# Minibinder substitutions against bacterial Cu-Zn superoxide dismutase

Target, bacterial Cu-Zn superoxide dismutase: MRTWRILASVALIAFFSAAAQAAPEATRAVAVVHPTQGNQCRGTVWFTVDEGGLVVEARLEGLKPNSRHGFHIHQYGDCSSPDAKSAGDHYNPETHKHGGPDSPDRHAGDLGNVTSDAEGKADYRLVVRDLTINGTRNPVLGRAVIVHAGQDDLKSQPSGDSGARIGCGVIGLAGEPAEPAPPR

Starting binder: QSLEEELEDYEEEGYGGAAQAYLAYSEGEEEYRAVFAEQLRRALEDPAEAAEVVRSFKQQHPKLLRERGVDPADPESRRRFLRELLREVEAA

Predicted starting complex, target first:
């Protein structure tokens, strides 16, 4: 009598998925602002994480002297068109209308105005609580910063009547700063 | 500010700002009803403007596009969406 039993050895194939490491939250980002066609606006915009929120600091030049210029984050980090319309409209992930930076009803990208001096240079600083670099709420990484020809009136739809886009820069991760000296 | 002046401000936007006019109107700012209705009328006569209106909504209010089953790449789907919105705005 021939009886065979096939013992199938079940090899347990454990698929180890490498747990995807969440990217560390960035502490610094920068946009290098380049002029749009026919304009001279250039400079840098820094984004620094602080305990009070996201610190936005701009240093710009090539502006019309003694004037105010709308200053906003736009949806797409796409400065490729000559007029920067490729960047789309104001960054608005929470579906608000246009407003000033102090308004509860504003685009996340509504940063108000930069003000130029007699030499066409501007320094700007604002702390915002509803933006992150690459966090879960309103991440700005890979978006664009745009400087406008005219003043943002902080209320008119859709963009505060700020006019044409004169400067555009893509927001990217900043390089690491030099290592600080060791403590004594 | 006249209707024509308001429409000129919207022409300076990347996508014409139609979703912004809609958001302002739908939040109770009735002065934007006329702006938005005119944007829809013009867009129904010009396929390039229809595409810009839908791009504005794709950025500013994508939930509405999903709820209405709009295909942003399909010209006929875009026109249907614009006609629906225009009927709603004019019926109010």
């Amino acid at each position: 009598m021939r009886t065979w039993r096939i013992l199938a050895s079940v090899a347990l194939i454990a698929f180890f998925s490498a747990a995807a490491q969440a990217a560390p939250e960035a502490t610094r980002a920068v946009a290098v602002v380049h002029p749009t066609q026919g304009n001279q606006c250039r400079g840098t915009v820094w984004f620094t994480v602080d305990e009070g929120g996201l610190v936005v600091e701009a240093r710009l030049e090539g502006l019309k002297p003694n004037s105010r210029h709308g200053f906003h984050i736009h949806q797409y980090g796409d400065c490729s068109s000559p007029d920067a319309k490729s960047a789309g409209d104001h960054y608005n992930p929470e579906t608000h209308k246009h407003g000033g930076p102090d308004s509860p009803d504003r685009h996340a990208g509504d940063l108000g105005n930069v003000t130029s001096d007699a030499e066409g240079k501007a320094d700007y600083r604002l702390v915002v609580r509803d933006l992150t670099i690459n966090g879960t709420r309103n991440p700005v990484l890979g978006r664009a910063v745009i400087v406008h020809a005219g003043q943002d009136d902080l209320k008119s739809q859709p963009s505060g009547d700020s006019g044409a886009r004169i400067g555009c820069g893509v927001i990217g991760l900043a390089g690491e700063p030099a290592e600080p000296a060791p403590p004594r | 500010q006249s209707l024509e002046e308001e429409l000129e401000d919207y022409e300076e936007e990347g996508y014409g700002g139609a979703a912004q006019a809609y958001l302002a109107y739908s939040e109770g700012e009735e002065e934007y009803r006329a702006v938005f209705a005119e944007q829809l009328r013009r867009a129904l006569e010009d396929p390039a403007e229809a595409a810009e209106v839908v791009r504005s909504f794709k950025q500013q209010h994508p939930k509405l596009l999903r709820e209405r089953g709009v295909d942003p790449a399909d010209p006929e789907s875009r026109r249907r969406f614009l006609r629906e919105l225009l009927r709603e705005v004019e019926a109010a």

All structures and outcomes here are computed rather than measured, with each effect resting on an assessment of a predicted interface.

## Round 1: Y to Q at position 32, Q to S at position 59

Once these substitutions are introduced, the predicted interaction weakens sharply, and no reliable complex emerges. In the starting binder, helical Y32 rests against target Q157, while Q59 hydrogen-bonds to the backbone of target D89 and H90. The smaller replacements may not span these gaps.

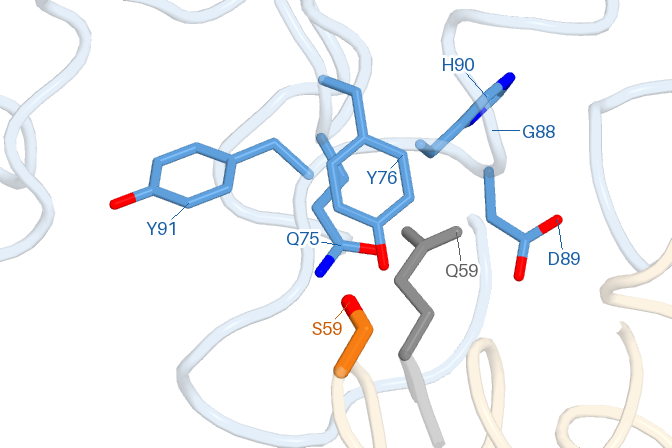
Q to S at position 59 near target Q75, D89 and H90, with the old side chain gray, the new one orange and target residues blue. Each close-up shows one of several predicted models, with close polar atoms joined by dashes; the description keeps to bonds found in a majority of the models.

## Round 2: G to L at position 14, L to S at position 23

As for this pair, the binder is expected to bind far worse, with its placement uncertain. Its loop residue G14 makes a backbone hydrogen bond to target D89, and L23 lies against target T95. Leucine may crowd the loop, while serine gives up nonpolar surface.

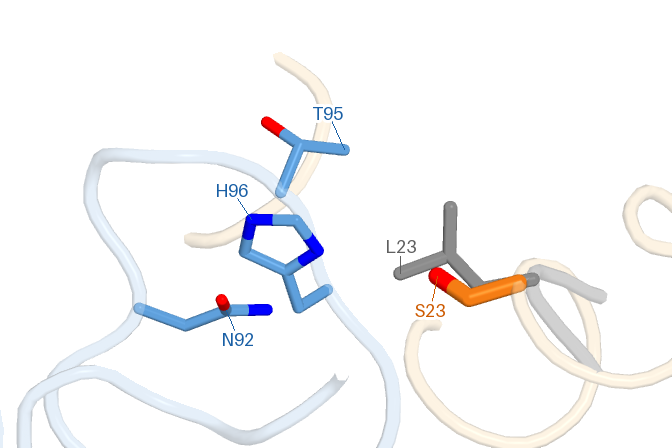
L to S at position 23, overlaid on the earlier pose, near target T95 and H96.

## Round 3: E to D at position 13, Y to F at position 15

Predicted affinity falls far below that of the current lead, still the starting binder, and the pose becomes unreliable. In the binder's loop, E13 hydrogen-bonds to target S159 and Y15 lies against target Y76 and G88. Aspartate's shorter reach could matter, though the missing hydroxyl cannot be excluded.

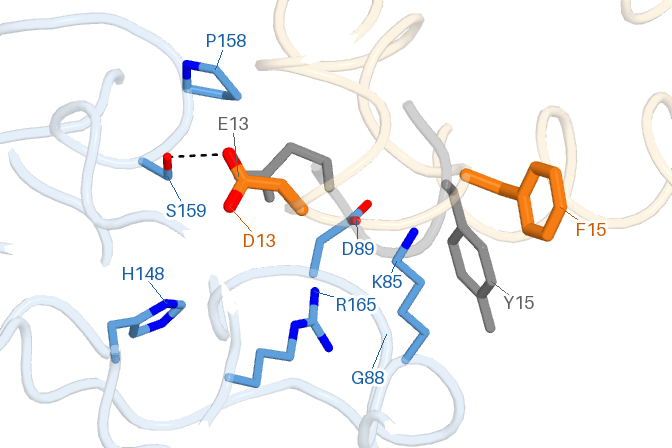
E to D at position 13 and Y to F at position 15, near target D89, P158 and S159.

## Round 4: E to L at position 27, Y to H at position 32

The predicted verdict is greatly reduced binding, without a dependable pose. Replacing binder E27 removes a like charge near target D105, but any benefit may be outweighed by shrinking the ring of binder Y32 against target Q157.

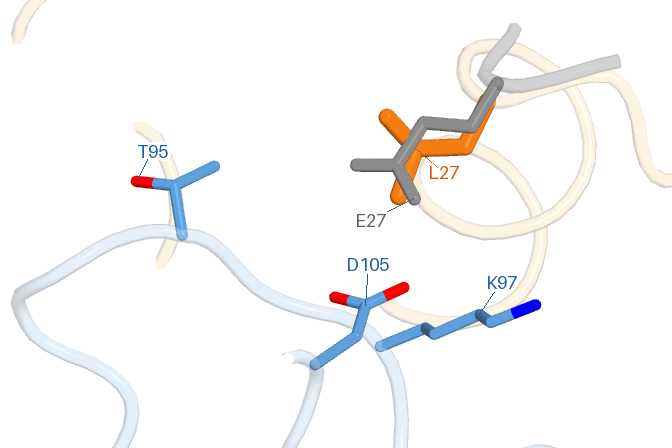
E to L at position 27, near target K97 and D105.

## Round 5: D to N at position 9, Q to R at position 20

In this variant, the modelled interaction is much weaker and the docking uncertain. Asparagine should ease repulsion between binder D9 and target D161. However, binder Q20 hydrogen-bonds to target H107 beside P158, where arginine may be too bulky.

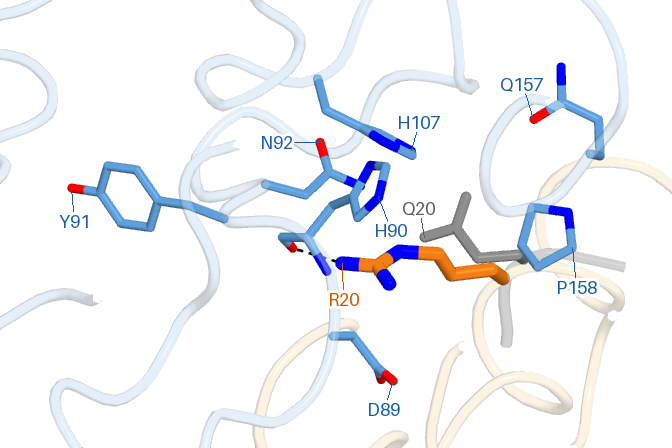
Q to R at position 20, near target H107 and P158.

## Round 6: Q to D at position 20, Q to G at position 60

Once these substitutions are in place, the predicted interaction strengthens, and the variant becomes the current lead. Binder D20 keeps the hydrogen bond to target H107. Binder G60 trades glutamine's hydrogen bonds with target H90 and N92 for a backbone bond to T95, and binder L23 gains contact with target H96. Smaller residues may let these helices settle closer.

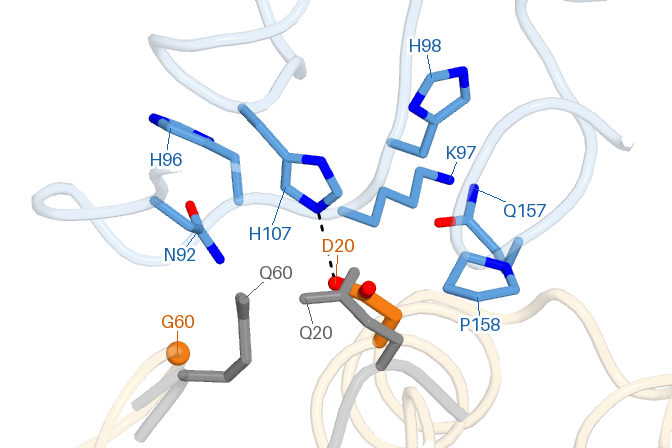
Q to D at position 20 and Q to G at position 60, near target N92, H107 and P158.

## Round 7: D to R at position 20, E to R at position 27

With both arginines, the binder is predicted to bind far worse and finds no convincing pose. The charge reversals threaten binder D20's hydrogen bond to target H107 and the salt bridge that binder E27 now makes with target K97.

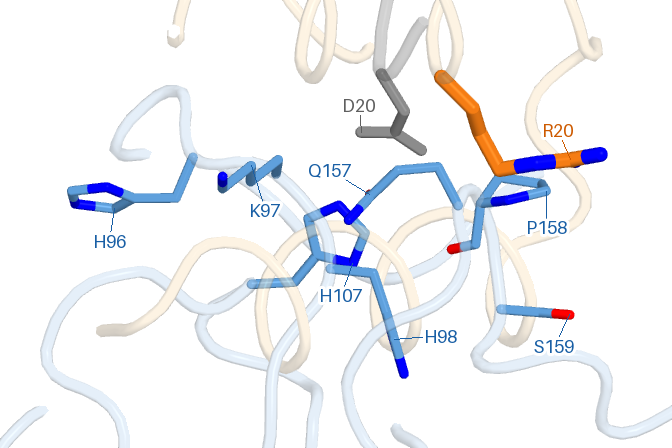
D to R at position 20, overlaid on the earlier pose, near target H107 and P158.

## Round 8: Y to D at position 10, E to D at position 12

Expected affinity stands far below the current lead's, and the complex is poorly defined. In the binder's first helix, Y10 covers target Q157 and P158, whereas E12 only grazes the target. Losing the ring seems the likelier cause.

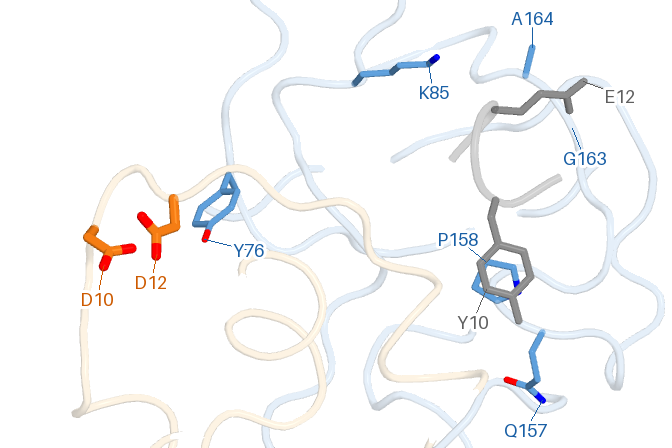
Y to D at position 10 and E to D at position 12, overlaid on the earlier pose, near target K85, Q157 and P158.

## Round 9: D to R at position 9, Y to F at position 10

The computed verdict is greatly improved binding, and both substitutions carry forward. Binder R9 turns a like-charge pairing with target D161 into a salt bridge, while F10 keeps the ring against target Q157 and P158. The charge reversal is a plausible explanation, though it is not tested alone.

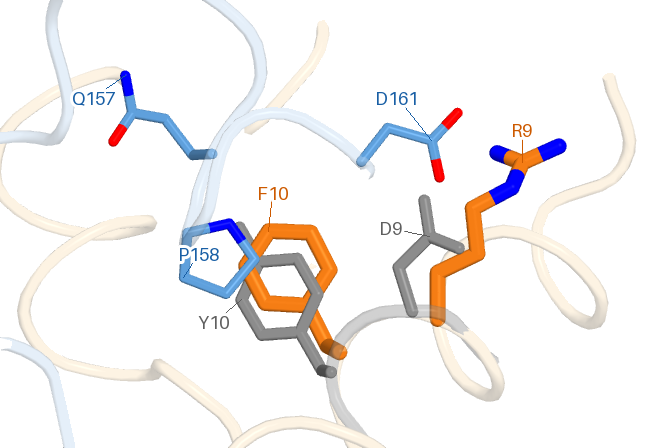
D to R at position 9 and Y to F at position 10, near target Q157, P158 and D161.

## Round 10: E to S at position 27, P to A at position 62

Here the predicted interaction is greatly weakened, with no trustworthy pose. Serine cannot keep binder E27's salt bridge to target K97. Binder P62 only brushes target T95, but its rigid ring may help shape the helix it sits in.

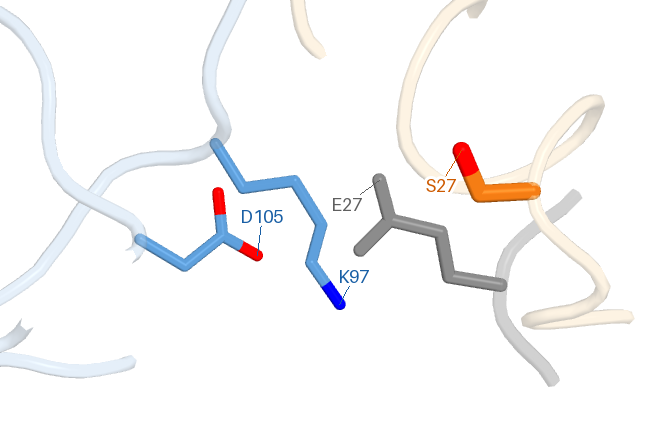
E to S at position 27, near target K97 and D105.

## Round 11: E to M at position 27, E to K at position 29

Once this pair is introduced, the modelled interaction weakens severely and the binder's placement is unresolved. Binder E27 and loop residue E29 both form salt bridges with target K97. The variant removes both acids and adds a charge that probably repels that lysine.

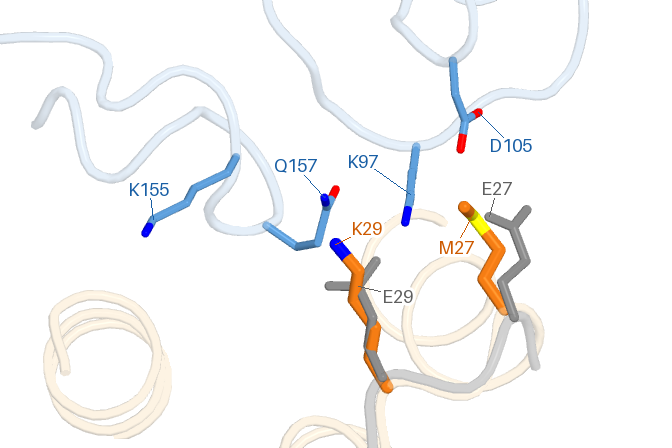
E to M at position 27 and E to K at position 29, overlaid on the earlier pose, near target K97.

## Round 12: E to L at position 6, Y to D at position 15, S to E at position 26, A to E at position 48

With these substitutions, the binder is expected to bind better, and it becomes the current lead. Binder positions 6, 26 and 48 make no consistent target contact. Binder D15 keeps the backbone hydrogen bond to target D89, but loses the ring's packing and brings a like charge near D89. The contacts do not explain the gain.

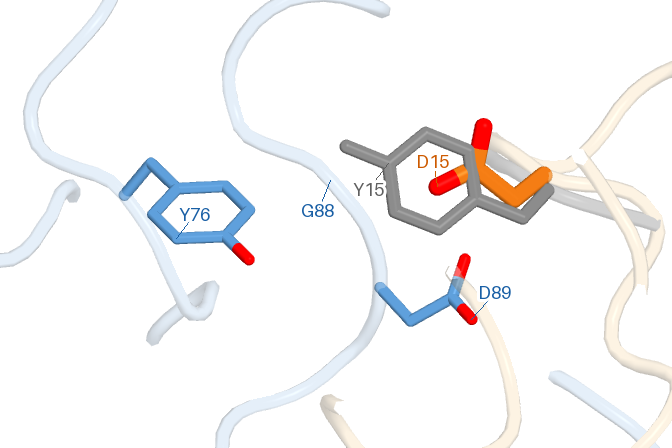
Y to D at position 15, near target Y76, G88 and D89.

## Round 13: E to D at position 11, E to S at position 27

Predicted affinity rises above the current lead's, and both substitutions are kept. Binder D11 retains the backbone hydrogen bond to target K85. Binder S27 gives up the salt bridge to target K97 but escapes the like charge of D105, and binder A24 now meets target Q157. Since serine is tolerated here, round 10's loss may reflect the proline substitution or the different background.

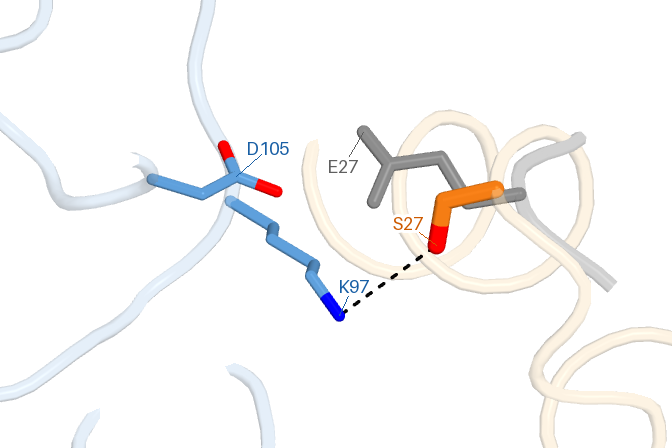
E to S at position 27, near target K97 and D105.

## Round 14: F to Y at position 10, A to S at position 24

The verdict is a large predicted drop in binding. Binder Y10 still lies against target Q157 and P158, but S24 only skims Q157, and binder L23 loses target H96. Either added hydroxyl could disturb a snug fit.

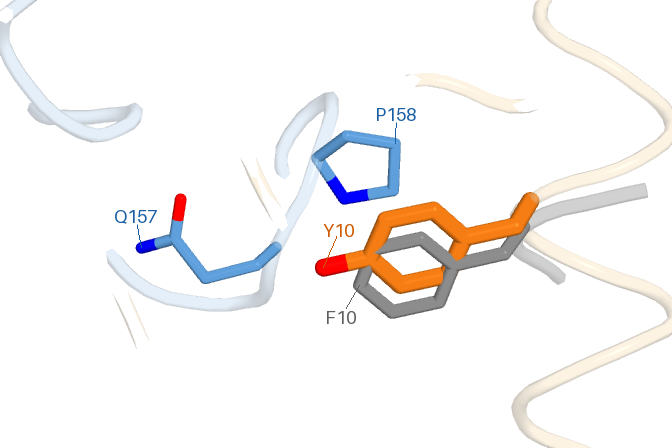
F to Y at position 10, near target Q157 and P158.

## Round 15: E to Q at position 13, S to G at position 27

In this variant, the computed interaction is much weaker, and no pose is well supported. Binder E13 by now forms a salt bridge with target R165, which neutral glutamine cannot. Binder S27 hardly contacts the target, but glycine may destabilize its helix.

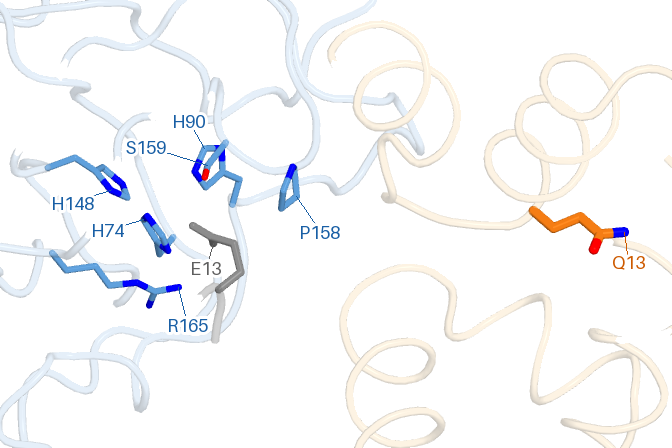
E to Q at position 13, overlaid on the earlier pose, near target S159 and R165.

## Round 16: G to E at position 14, H to N at position 61

Once these substitutions are made, the predicted interaction weakens. Binder N61 keeps histidine's contact with target T95, and E14 gains a salt bridge to target K85. However, binder E13 loses its bonds to target S159 and R165, and binder D15 its backbone bond to target D89, suggesting a displaced loop.

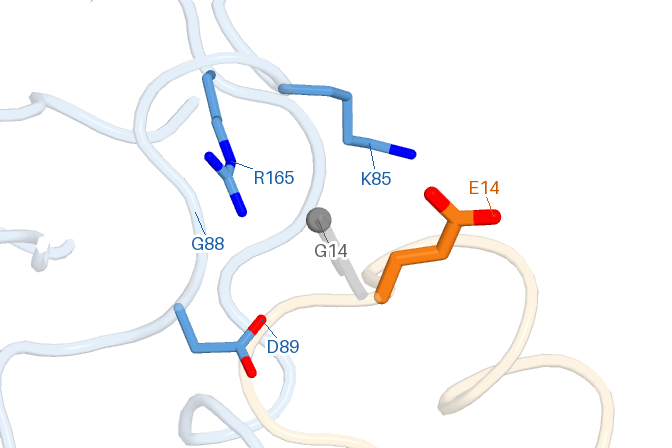
G to E at position 14, near target K85, D89 and R165.

## Round 17: G to Q at position 14, S to K at position 56

As for this pair, the binder is predicted to bind far worse. Binder K56 replaces serine's hydrogen bond to target D89 with a salt bridge, and Q14 hydrogen-bonds to target S159. Yet binder E13 again loses target S159 and R165, and binder D20 its bond to target H107. The new contacts apparently come at the expense of better ones.

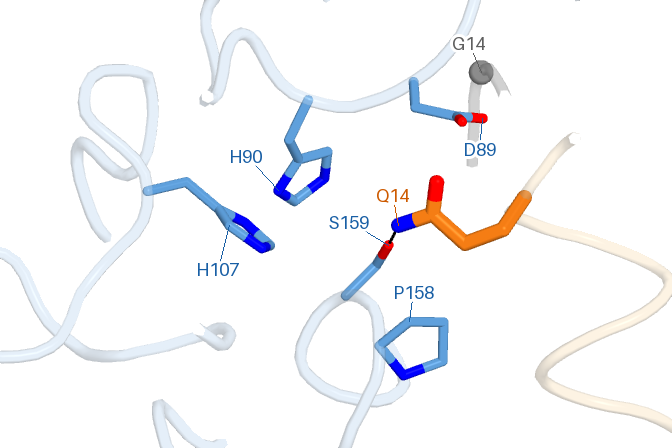
G to Q at position 14, with the old binder overlaid on the new pose, near target D89, P158 and S159.

## The final design

The best design combines the substitutions of rounds 6, 9, 12 and 13. It has a confidently modelled interface and is predicted to bind far better than the starting binder.

Final binder: QSLEELLERFDEEGDGGAADAYLAYESGEEEYRAVFAEQLRRALEDPEEAAEVVRSFKQGHPKLLRERGVDPADPESRRRFLRELLREVEAA

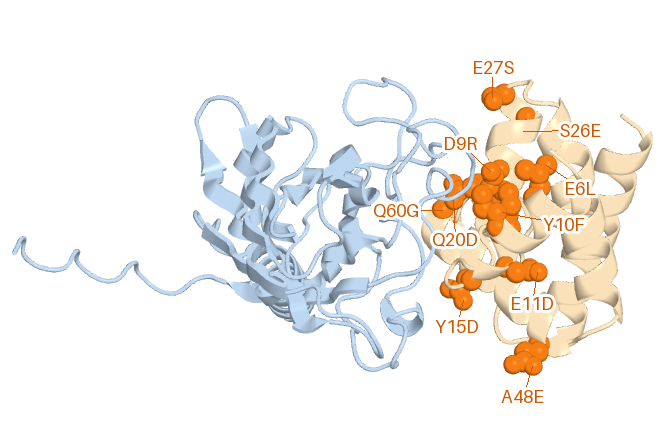
The final complex, with the target pale blue, the binder pale orange and side chains that differ from the start as orange spheres.

## What the target wants

Because substitutions come in groups, individual preferences are inferred. Along the target's Q157–R165 loop, the predictions favor arginine at binder position 9, which in the final model touches target D161 and hydrogen-bonds to the Q157 backbone. They also favor binder F10, A24 and Y32 against target Q157, and binder E13 reaching target S159 and R165.

Elsewhere, they favor a short acid at binder position 20 for target H107, leucine at 23 for target T95 and H96, and an acid at 29 for target K97. Binder S56 and Q59 supply hydrogen bonds to target D89, and G60 offers its backbone to target N92 and T95. Binder positions 11 and 15 also bond through the backbone, and both accept aspartate.

The predictions disfavor variants that replace binder G14, shorten or neutralize E13, put arginine at 20, or shrink the rings at 10 and 32. A new salt bridge appears to be a poor trade when it disrupts the existing polar network.